# An antibody Fv against the RNA polymerase delta subunit

The target, DNA-directed RNA polymerase subunit delta from Mycoplasmatota: MKTIIDVAIEVIKEKCANYEYIEFKEIFDIVESELKDLWLEKAEKQGIDYKDILELKMGELYKIMTLDSRFVRNEEGLWTKKRGFE

The starting antibody Fv: VH: QVQLVQSGAEVKKPGASVKVSCKASGYTFTDHMMVWVRQAPGQGLEWMGDLAPAIDLAFYSENFKGRVTMTRDTSTSTVYMELSSLRSEDTAVYYCARFVDNYGPYDHWGQGTLVTVSS VL: DIQMTQSPSSLSASVGDRVTITCQASQDIDKYLSWYQQKPGKAPKLLIYYADSLEDGVPSRFSGSGSGQDYTLTISSLQPEDFATYYCLQTKSLFDTFGQGTKLEIK

Backbone model:
């Protein structure tokens, strides 16, 4: 089963192959699209509004990216991959 | 010279809310998350949550059951923590601290704000 | 949640002593561990980050070690200003967790 960080890593490897800088929201939107069925199922099982799951997952992803050195943020708040990460 | 300056002490009654401010200076405000930690009298440190000022995004401890809200004002480089439905056990010193990327240490702390909740 | 267990909860020592304080995590935290010193009425102060890296301005008598679940703070020759409470913090699990603290007192 793919985790939120597994998908985020795939995104940054593809979108930042040449160390392009992209918005956090761009990364999150792809992560959501990949995991949406799982998050909808979780929301239904727990009786939680999907909007509330999204807010939680967005906060979770941002903190994961801040802690994981494979993600790098510049002064403008844009993201790329760590140098040498293929 | 990173500085985090917090608002002054508060005395509140049970059921009220409190909003503590933390003004940052000496660094680019949006480069770091801001953490809130509390310490009840004679007790240890308890993480409450963090806020990413760049994108106005918070991540909260589940121990507060939605009673905590963290916000920011980029024009004043200030983060706010609001705790609602106060109880006597919320009496504590509340600290803000700067979160450092990659390993997550808290490298600079505010001076603390005593919040006393009593009837 | 990851539980952090500090040992000992309190410790009496003399100036010049070598002191060790340990933190054990309930699961592997991959060196996402930092150490803080707190004196009465003051905010905590960062000493060590990433398990073993000394924060700028912290005396070299402080050192950290460990990996996996087991971490140690060492003070090689205790000074009068080192009597304080010490906390470890894990930041691996997104739900940051402090140890319960170790109070270091004058013997």
């Amino acid at each position: 089963m793919k985790t939120i960080i597994d998908v985020a890593i795939e995104v940054i490897k593809e979108k930042c192959a040449n160390y392009e800088y992209i918005e956090f929201k761009e990364i999150f939107d792809i992560v959501e699209s990949e995991l949406k069925d799982l998050w909808l199922e979780k929301a239904e099982k727990q009786g939680i509004d999907y909007k509330d799951i999204l807010e939680l997952k967005m906060g979770e992803l941002y903190k994961i990216m801040t802690l994981d050195s494979r993600f790098v943020r510049n002064e403008e708040g844009l993201w790329t991959k760590k140098r040498g990460f293929e | 010279q990173v500085q985090l300056v917090q608002s002054g002490a508060e005395v509140k009654k049970p059921g009220a809310s409190v909003k503590v401010s933390c003004k940052a200076s000496g660094y680019t405000f949006t480069d770091h998350m801001m953490v809130w930690v509390r310490q009840a009298p004679g007790q240890g440190l308890e993480w409450m949550g963090d806020l990413a000022p760049a994108i106005d995004l918070a991540f909260y401890s589940e121990n507060f059951k939605g009673r905590v809200t963290m916000t920011r004002d980029t024009s004043t480089s200030t983060v706010y923590m609001e705790l609602s439905s106060l109880r006597s056990e919320d009496t504590a010193v509340y600290y803000c601290a700067r979160f450092v990327d990659n390993y997550g240490p808290y490298d600079h702390w505010g001076q603390g704000t005593l919040v006393t909740v009593s009837s | 949640d990851i539980q952090m267990t500090q040992s000992p909860s309190s410790l009496s020592a003399s100036v010049g002593d070598r002191v060790t304080i340990t933190c054990q995590a309930s699961q592997d935290i991959d060196k996402y561990l930092s150490w803080y010193q707190q004196k009465p009425g003051k905010a905590p102060k960062l000493l060590i980050y990433y398990a073993d890296s000394l924060e700028d301005g912290v005396p070299s008598r402080f050192s950290g070690s460990g990996s996996g679940q087991d971490y140690t703070l060492t003070i090689s020759s205790l000074q009068p200003e080192d009597f304080a409470t010490y906390y470890c913090l894990q930041t691996k699990s997104l739900f940051d967790t402090f140890g319960q603290g170790t109070k270091l007192e004058i013997k």

The site is mainly helical, running from Glu55 to Leu67 and taking in Phe24, with Ser69 in a loop and Arg73 on a strand. Target residues carry no prefix, while H: and L: mark the binder's heavy and light chains, each numbered sequentially.

Initially, CDR-H2 covers the stretch from Leu56 to Lys63, and CDR-H3 meets Lys63, Thr66, Leu67 and Arg73. Lys63 forms salt bridges with H:Asp50 and L:Asp96. All structures and binding outcomes here come from computation, not measurement. Each variant is built on the baseline, the best design so far, and compared with it.

## The heavy chain over Lys63 and Thr66

In this binder, tyrosine in place of H:Met33 is predicted to leave binding about the same. The methionine packs against Tyr62, Lys63 and Thr66, whereas the ring misses Lys63. That lysine loses its salt bridge to H:Asp50 but gains hydrogen bonds to the backbone of L:Thr91 and L:Ser93, which may compensate. The baseline stays.

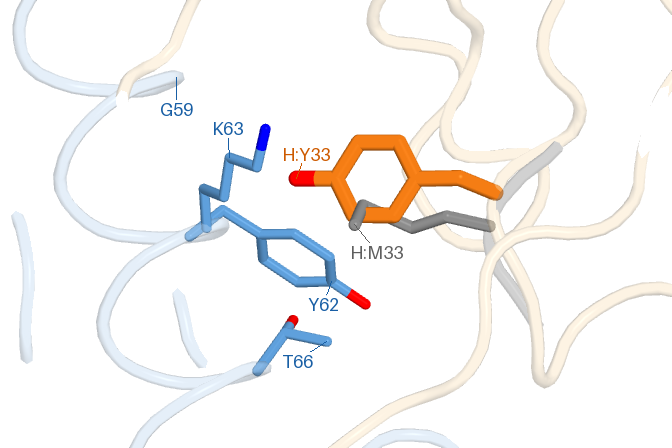
Tyrosine (orange) in place of H:Met33 (gray), with the target's Tyr62, Lys63 and Thr66 in blue. These views use one predicted model apiece and draw its polar contacts as dashes; the discussion ignores those that don't recur across predictions.

The variant with arginine in place of H:Phe99, modelled with the target, is seemingly a far weaker binder. The phenyl ring lies against Lys63, Thr66 and Leu67, and with arginine no reliable pose emerges. A positive charge probably suits neither this largely nonpolar patch nor the neighboring lysine.

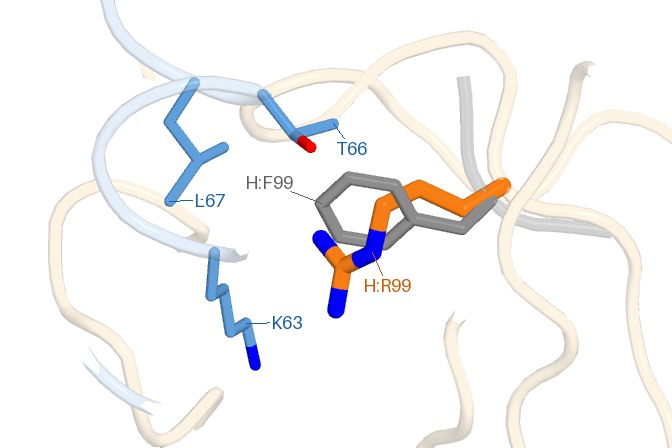
Arginine in place of H:Phe99, overlaid on the baseline pose beside Lys63, Thr66 and Leu67.

## CDR-H2 along the helix

Threonine in place of H:Ile55, with valine in place of H:Phe59, is predicted to be roughly neutral for binding. The threonine only grazes Phe24 and Tyr62, where isoleucine packs, and the valine keeps just a trace of the ring's contact with Gly59. New contacts from H:Thr28 and H:Thr30 to Glu75 may offset the lost packing. Neither change is kept.

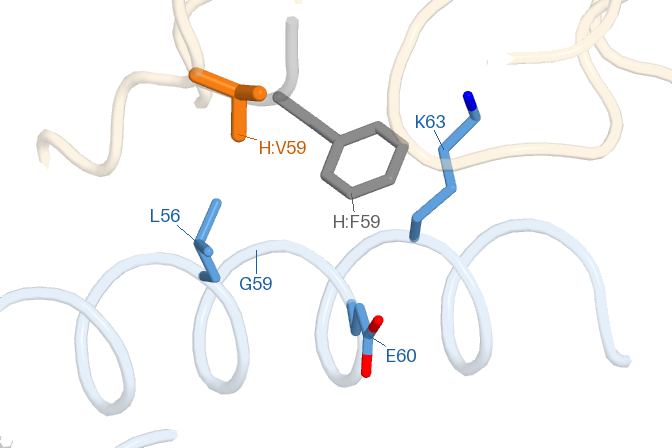
Valine in place of H:Phe59, with Leu56, Gly59, Glu60 and Lys63.

With histidine in place of H:Leu57 and leucine in place of H:Asn102, binding is expected to fall far below the baseline. The histidine hydrogen-bonds to the backbone of Glu55 and Gly59 but gives up the packing on Tyr62. The new leucine keeps the backbone bond to Thr66 and reaches Ser69, while H:Asp50 loses Lys63. The added bonds may not repay the cost of burying a polar ring, though either change could be responsible.

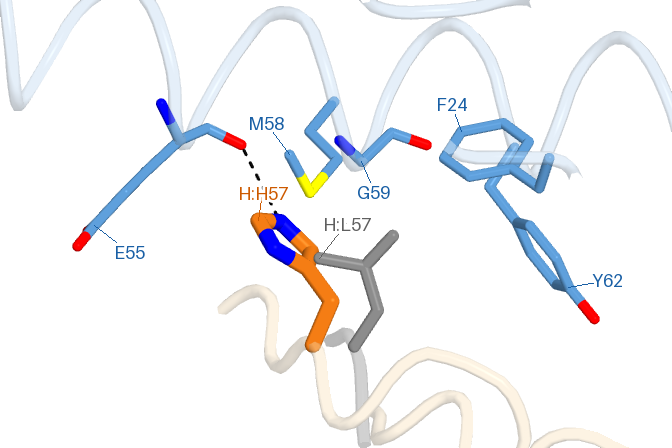
Histidine in place of H:Leu57, with Glu55, Met58, Gly59 and Tyr62.

For the variant with phenylalanine in place of H:Ala52 and leucine in place of H:Phe99, predicted binding deteriorates. The new ring reaches Lys63 as well as Tyr62, but the leucine makes no lasting target contact. The pose shifts, and H:Met33 leaves Tyr62 and Lys63. Crowding at one position and a gap at the other could both contribute.

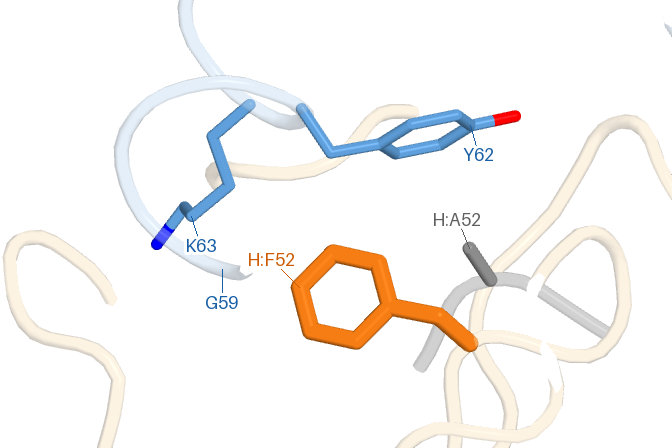
Phenylalanine in place of H:Ala52, with Gly59, Tyr62 and Lys63.

When you put phenylalanine in place of H:Leu57 and glycine in place of L:Leu94, computed affinity falls. The ring covers Met58, Gly59 and Tyr62 just as leucine does. Glycine, however, gives up the packing on Glu60, Lys63 and Ile64 and the backbone hydrogen bond to Lys63. That loss is the likelier cause, although it is not tested alone.

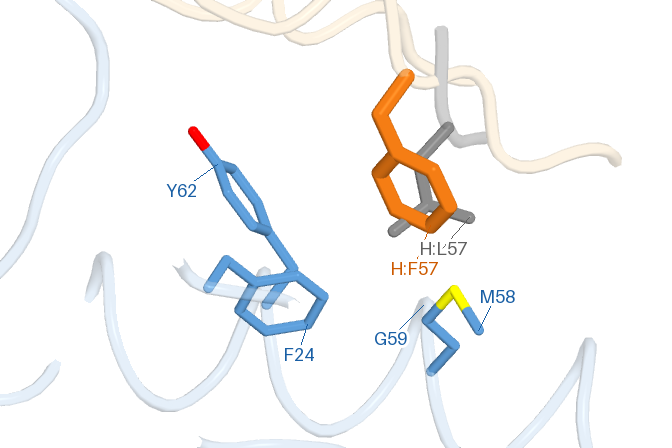
Phenylalanine in place of H:Leu57, with Phe24, Met58, Gly59 and Tyr62.

## The heavy-chain loops at the rim

In this binder, serine in place of H:His32 is predicted to reduce binding. Neither side chain holds a contact with the target, yet H:Leu57 comes away from Tyr62. The contacts explain little here; the histidine may help to shape the loops.

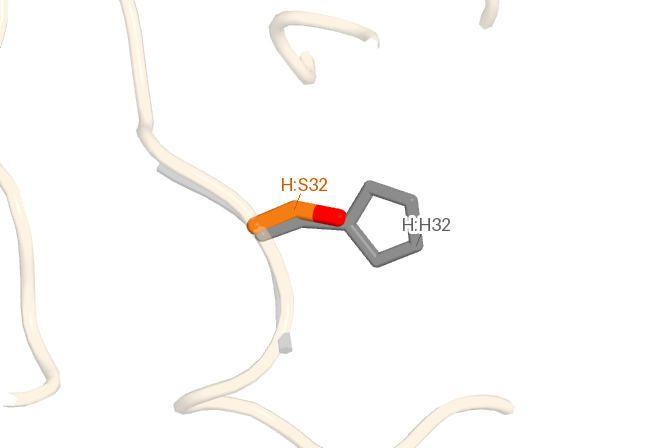
Serine in place of H:His32, with no target residue near enough to draw.

The variant with lysine in place of H:Asp31 and glutamine in place of H:Gly104 is seemingly a weaker binder when modelled. The backbone hydrogen bond from position 31 to Arg73 survives, but the glycine's faint touch on Leu67 goes, and H:Asp101 loses both Thr66 and its salt bridge to Arg73. A positive charge near the arginine, or a side chain that disturbs CDR-H3, could account for this.

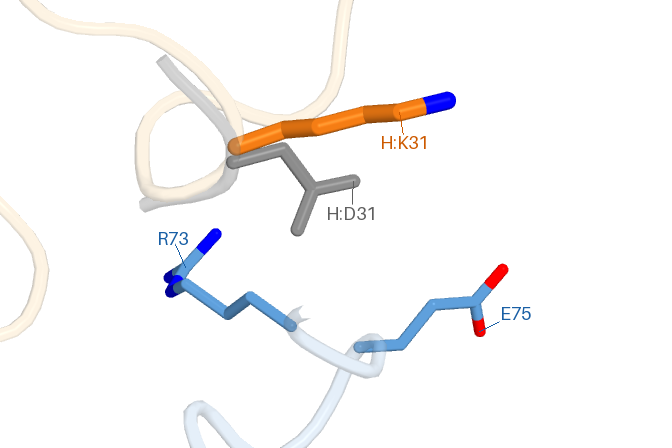
Lysine in place of H:Asp31, with Arg73 and Glu75.

Glycine in place of H:Ala54, with serine in place of H:Tyr103, is predicted to be favorable for binding. The old residues only brush Tyr62 and Leu67, respectively; the glycine brushes Glu76, and the serine has no stable contact. H:Thr28 and H:Thr30 reach Glu75, and Lys63 trades H:Asp50 and H:Met33 for the backbone of L:Thr91. Trimming may let the loops settle better, but similar rearrangements accompany the neutral H:Thr55 and H:Val59 pair, so they are not a full explanation. Both changes enter the baseline.

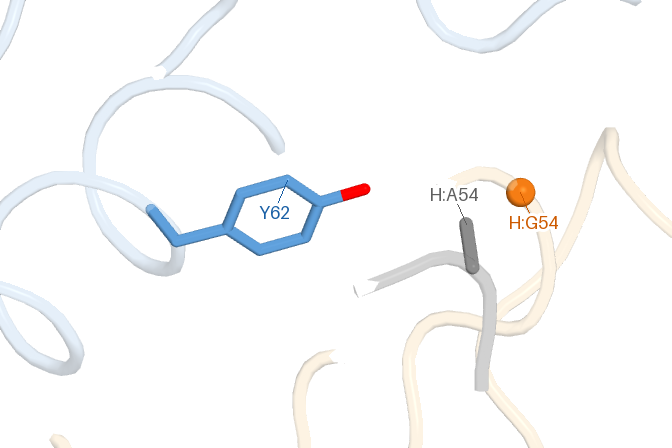
Glycine in place of H:Ala54, beside Tyr62.

## The face around Gly59, Tyr62 and Lys63

Once tyrosine stands in place of H:Met33 in this new baseline, binding is expected to decrease sharply. The methionine packs on Tyr62, while the tyrosine variant finds no dependable pose. The same change is tolerated in the starting design, so the adjusted interface may have less room for a rigid ring.

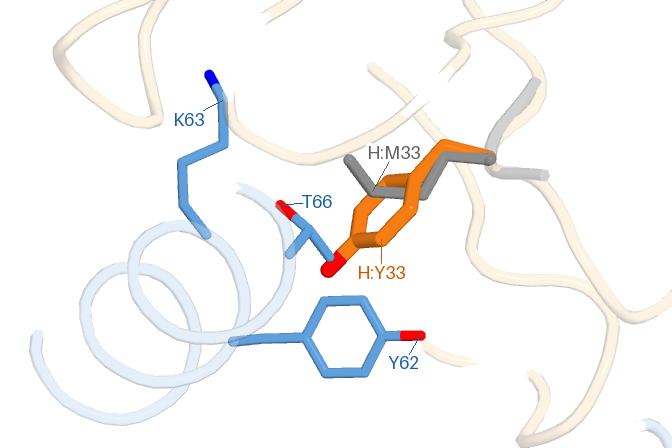
Tyrosine in place of H:Met33, overlaid on the baseline pose beside Tyr62, Lys63 and Thr66.

For the variant with isoleucine in place of H:Phe99, predicted binding deteriorates severely. The ring's packing on Lys63 and Leu67 gives way to a complex that cannot be placed with confidence. Isoleucine is nonpolar too, so hydrophobicity alone seems insufficient. Together with the arginine and leucine variants, this suggests a need for the ring's flat shape and reach.

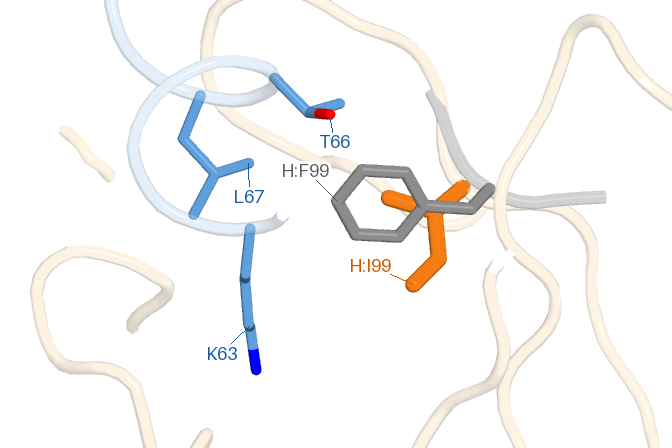
Isoleucine in place of H:Phe99, with Lys63, Thr66 and Leu67.

When you put tryptophan in place of H:Phe59, computed affinity rises. The phenylalanine rests on Leu56 and Gly59, whereas the larger indole spans Gly59 and Lys63. Glycine leaves an open patch on a helix, and a broad ring can plausibly cover it while lying along the lysine's hydrocarbon stem. The gain comes even though H:Thr28 and H:Thr30 release Glu75. The tryptophan joins the baseline.

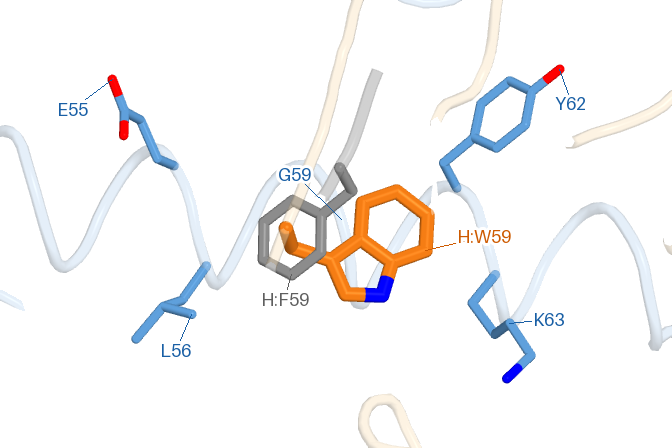
Tryptophan in place of H:Phe59, with Leu56, Gly59, Tyr62 and Lys63.

## The light chain at Leu67

In this binder, valine in place of L:Tyr32 makes little predicted difference to binding. Tyrosine packs on Leu67 and hydrogen-bonds to its backbone, while valine scarcely reaches it, and L:Leu94 also loses Leu56. These contacts appear to contribute little, but removing them gains nothing, and the tyrosine stays.

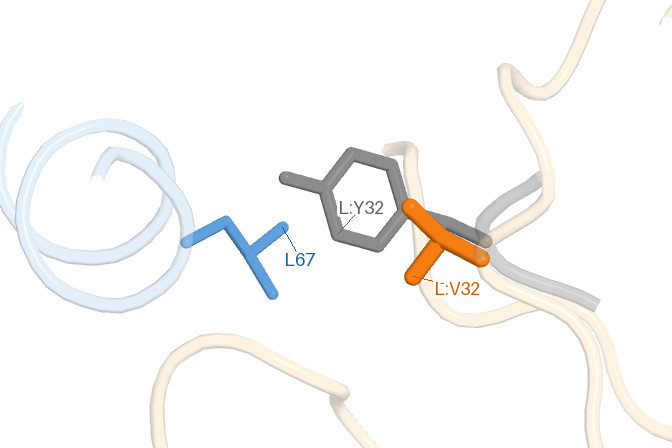
Valine in place of L:Tyr32, beside Leu67.

## The heavy-chain residues around Lys63

The variant with tyrosine in place of H:Met33 and leucine in place of H:Val100 is, as modelled, a much weaker binder. The tyrosine keeps methionine's packing on Tyr62 and Lys63 and adds a hydrogen bond to the Lys63 backbone, but H:Trp59 loses that lysine. Neither residue at position 100 engages the target, so any effect there is probably indirect.

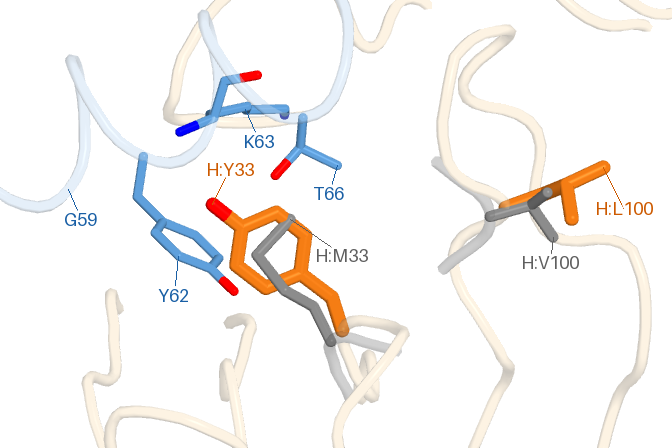
Tyrosine in place of H:Met33 and leucine in place of H:Val100, with Tyr62, Lys63 and Thr66.

Tyrosine in place of H:Met33, with alanine in place of H:Gly104, is predicted to be highly unfavorable for binding. Again the tyrosine bonds to the Lys63 backbone and H:Trp59 loses Lys63. The alanine lacks glycine's slight contact with Leu67, and CDR-H3 loses both the Arg73 salt bridge and the backbone bond to Thr66. The salt bridge also goes in the H:Gln104 variant, hinting that the loop needs glycine here.

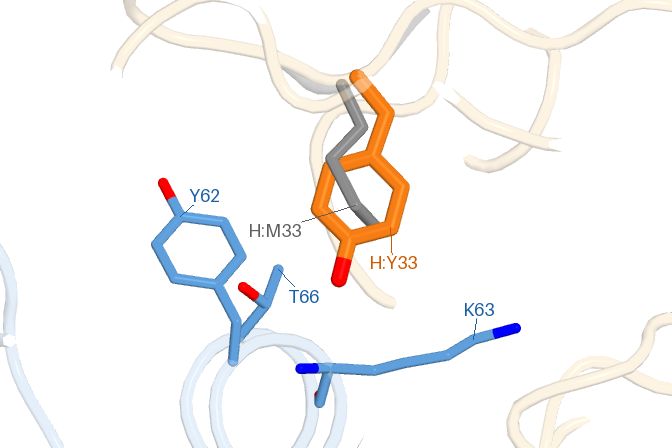
Tyrosine in place of H:Met33, with Tyr62, Lys63 and Thr66.

With tyrosine in place of H:Met33 as the only change, binding is expected to decrease from the baseline. Packing on Tyr62 and Lys63 persists, but H:Trp59 again loses Lys63, and L:Leu94 and L:Phe95 leave Leu56. The tyrosine alone thus suffices to disturb its neighbors, perhaps because it adapts less readily than methionine. The steeper falls of the paired variants suggest that H:Leu100 and H:Ala104 add costs of their own.

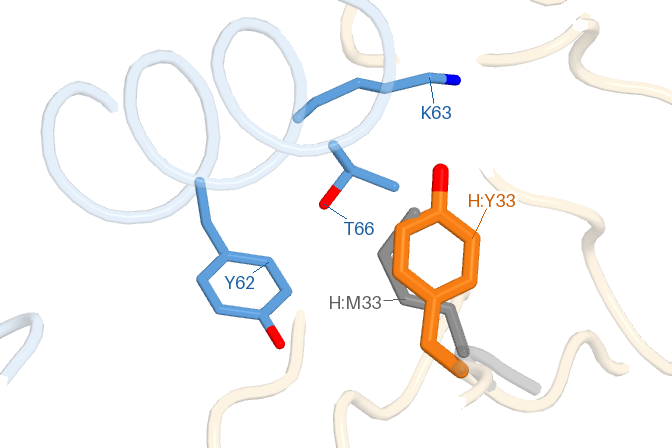
Tyrosine alone in place of H:Met33, with Tyr62, Lys63 and Thr66.

For the variant with leucine in place of H:Pro53 and phenylalanine in place of H:Trp59, predicted binding deteriorates greatly. The smaller ring lies on Glu55, Leu56 and Gly59 and misses Lys63, while L:Phe95 loses Leu56. Undoing the tryptophan probably explains part of this. Neither residue at position 53 holds the target, but proline may brace CDR-H2.

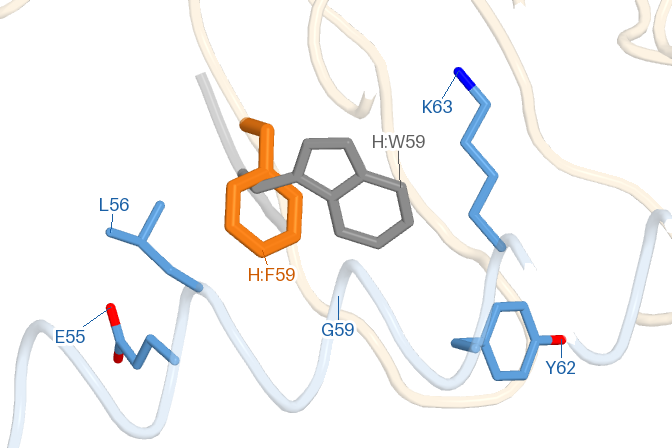
Phenylalanine in place of H:Trp59, with Glu55, Leu56, Gly59 and Lys63.

## What the target asks of a binder

The best design carries H:Gly54, H:Trp59 and H:Ser103. It is predicted to bind far better than the starting Fv, with a confidently modelled interface.

Its sequence: VH: QVQLVQSGAEVKKPGASVKVSCKASGYTFTDHMMVWVRQAPGQGLEWMGDLAPGIDLAWYSENFKGRVTMTRDTSTSTVYMELSSLRSEDTAVYYCARFVDNSGPYDHWGQGTLVTVSS VL: DIQMTQSPSSLSASVGDRVTITCQASQDIDKYLSWYQQKPGKAPKLLIYYADSLEDGVPSRFSGSGSGQDYTLTISSLQPEDFATYYCLQTKSLFDTFGQGTKLEIK

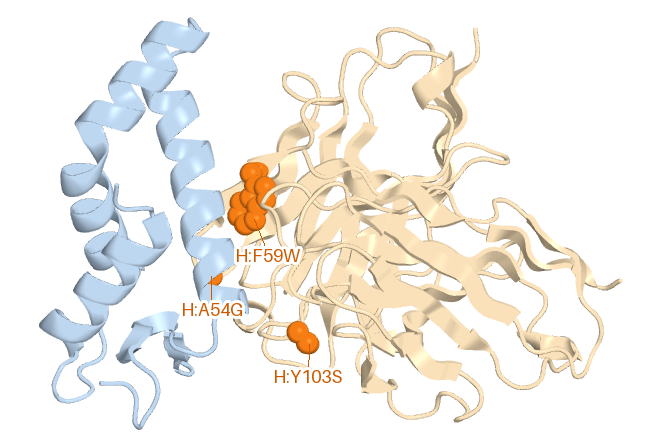
The final complex, with the target pale blue, the binder pale orange and the changed side chains as orange spheres.

The predictions favor a binder that surrounds Lys63. Phenylalanine at H:99 packs against it and Leu67, tryptophan at H:59 covers it and Gly59, and flexible methionine at H:33 fits against it and Tyr62. The lysine's charge is met by L:Asp96 and the backbone of L:Thr91 and L:Ser93, while the salt bridge to H:Asp50 appears dispensable.

Around this center, the favored design keeps nonpolar side chains at H:57 for Met58 and at L:94 and L:95 for Leu56. H:Asp101 pairs with Arg73, and the H:Asn102 backbone bonds to Thr66. Small residues at H:54 and H:103 are favored as a pair, and L:32 tolerates a smaller side chain.

The predictions argue against arginine or an aliphatic residue at H:99, and against tyrosine at H:33 once the neighboring loops are trimmed. They also favor leaving H:His32 intact and, on the weaker evidence of paired changes, H:Pro53, H:Val100 and H:Gly104. An extra hydrogen bond is no sign of better predicted binding when packing nearby is lost.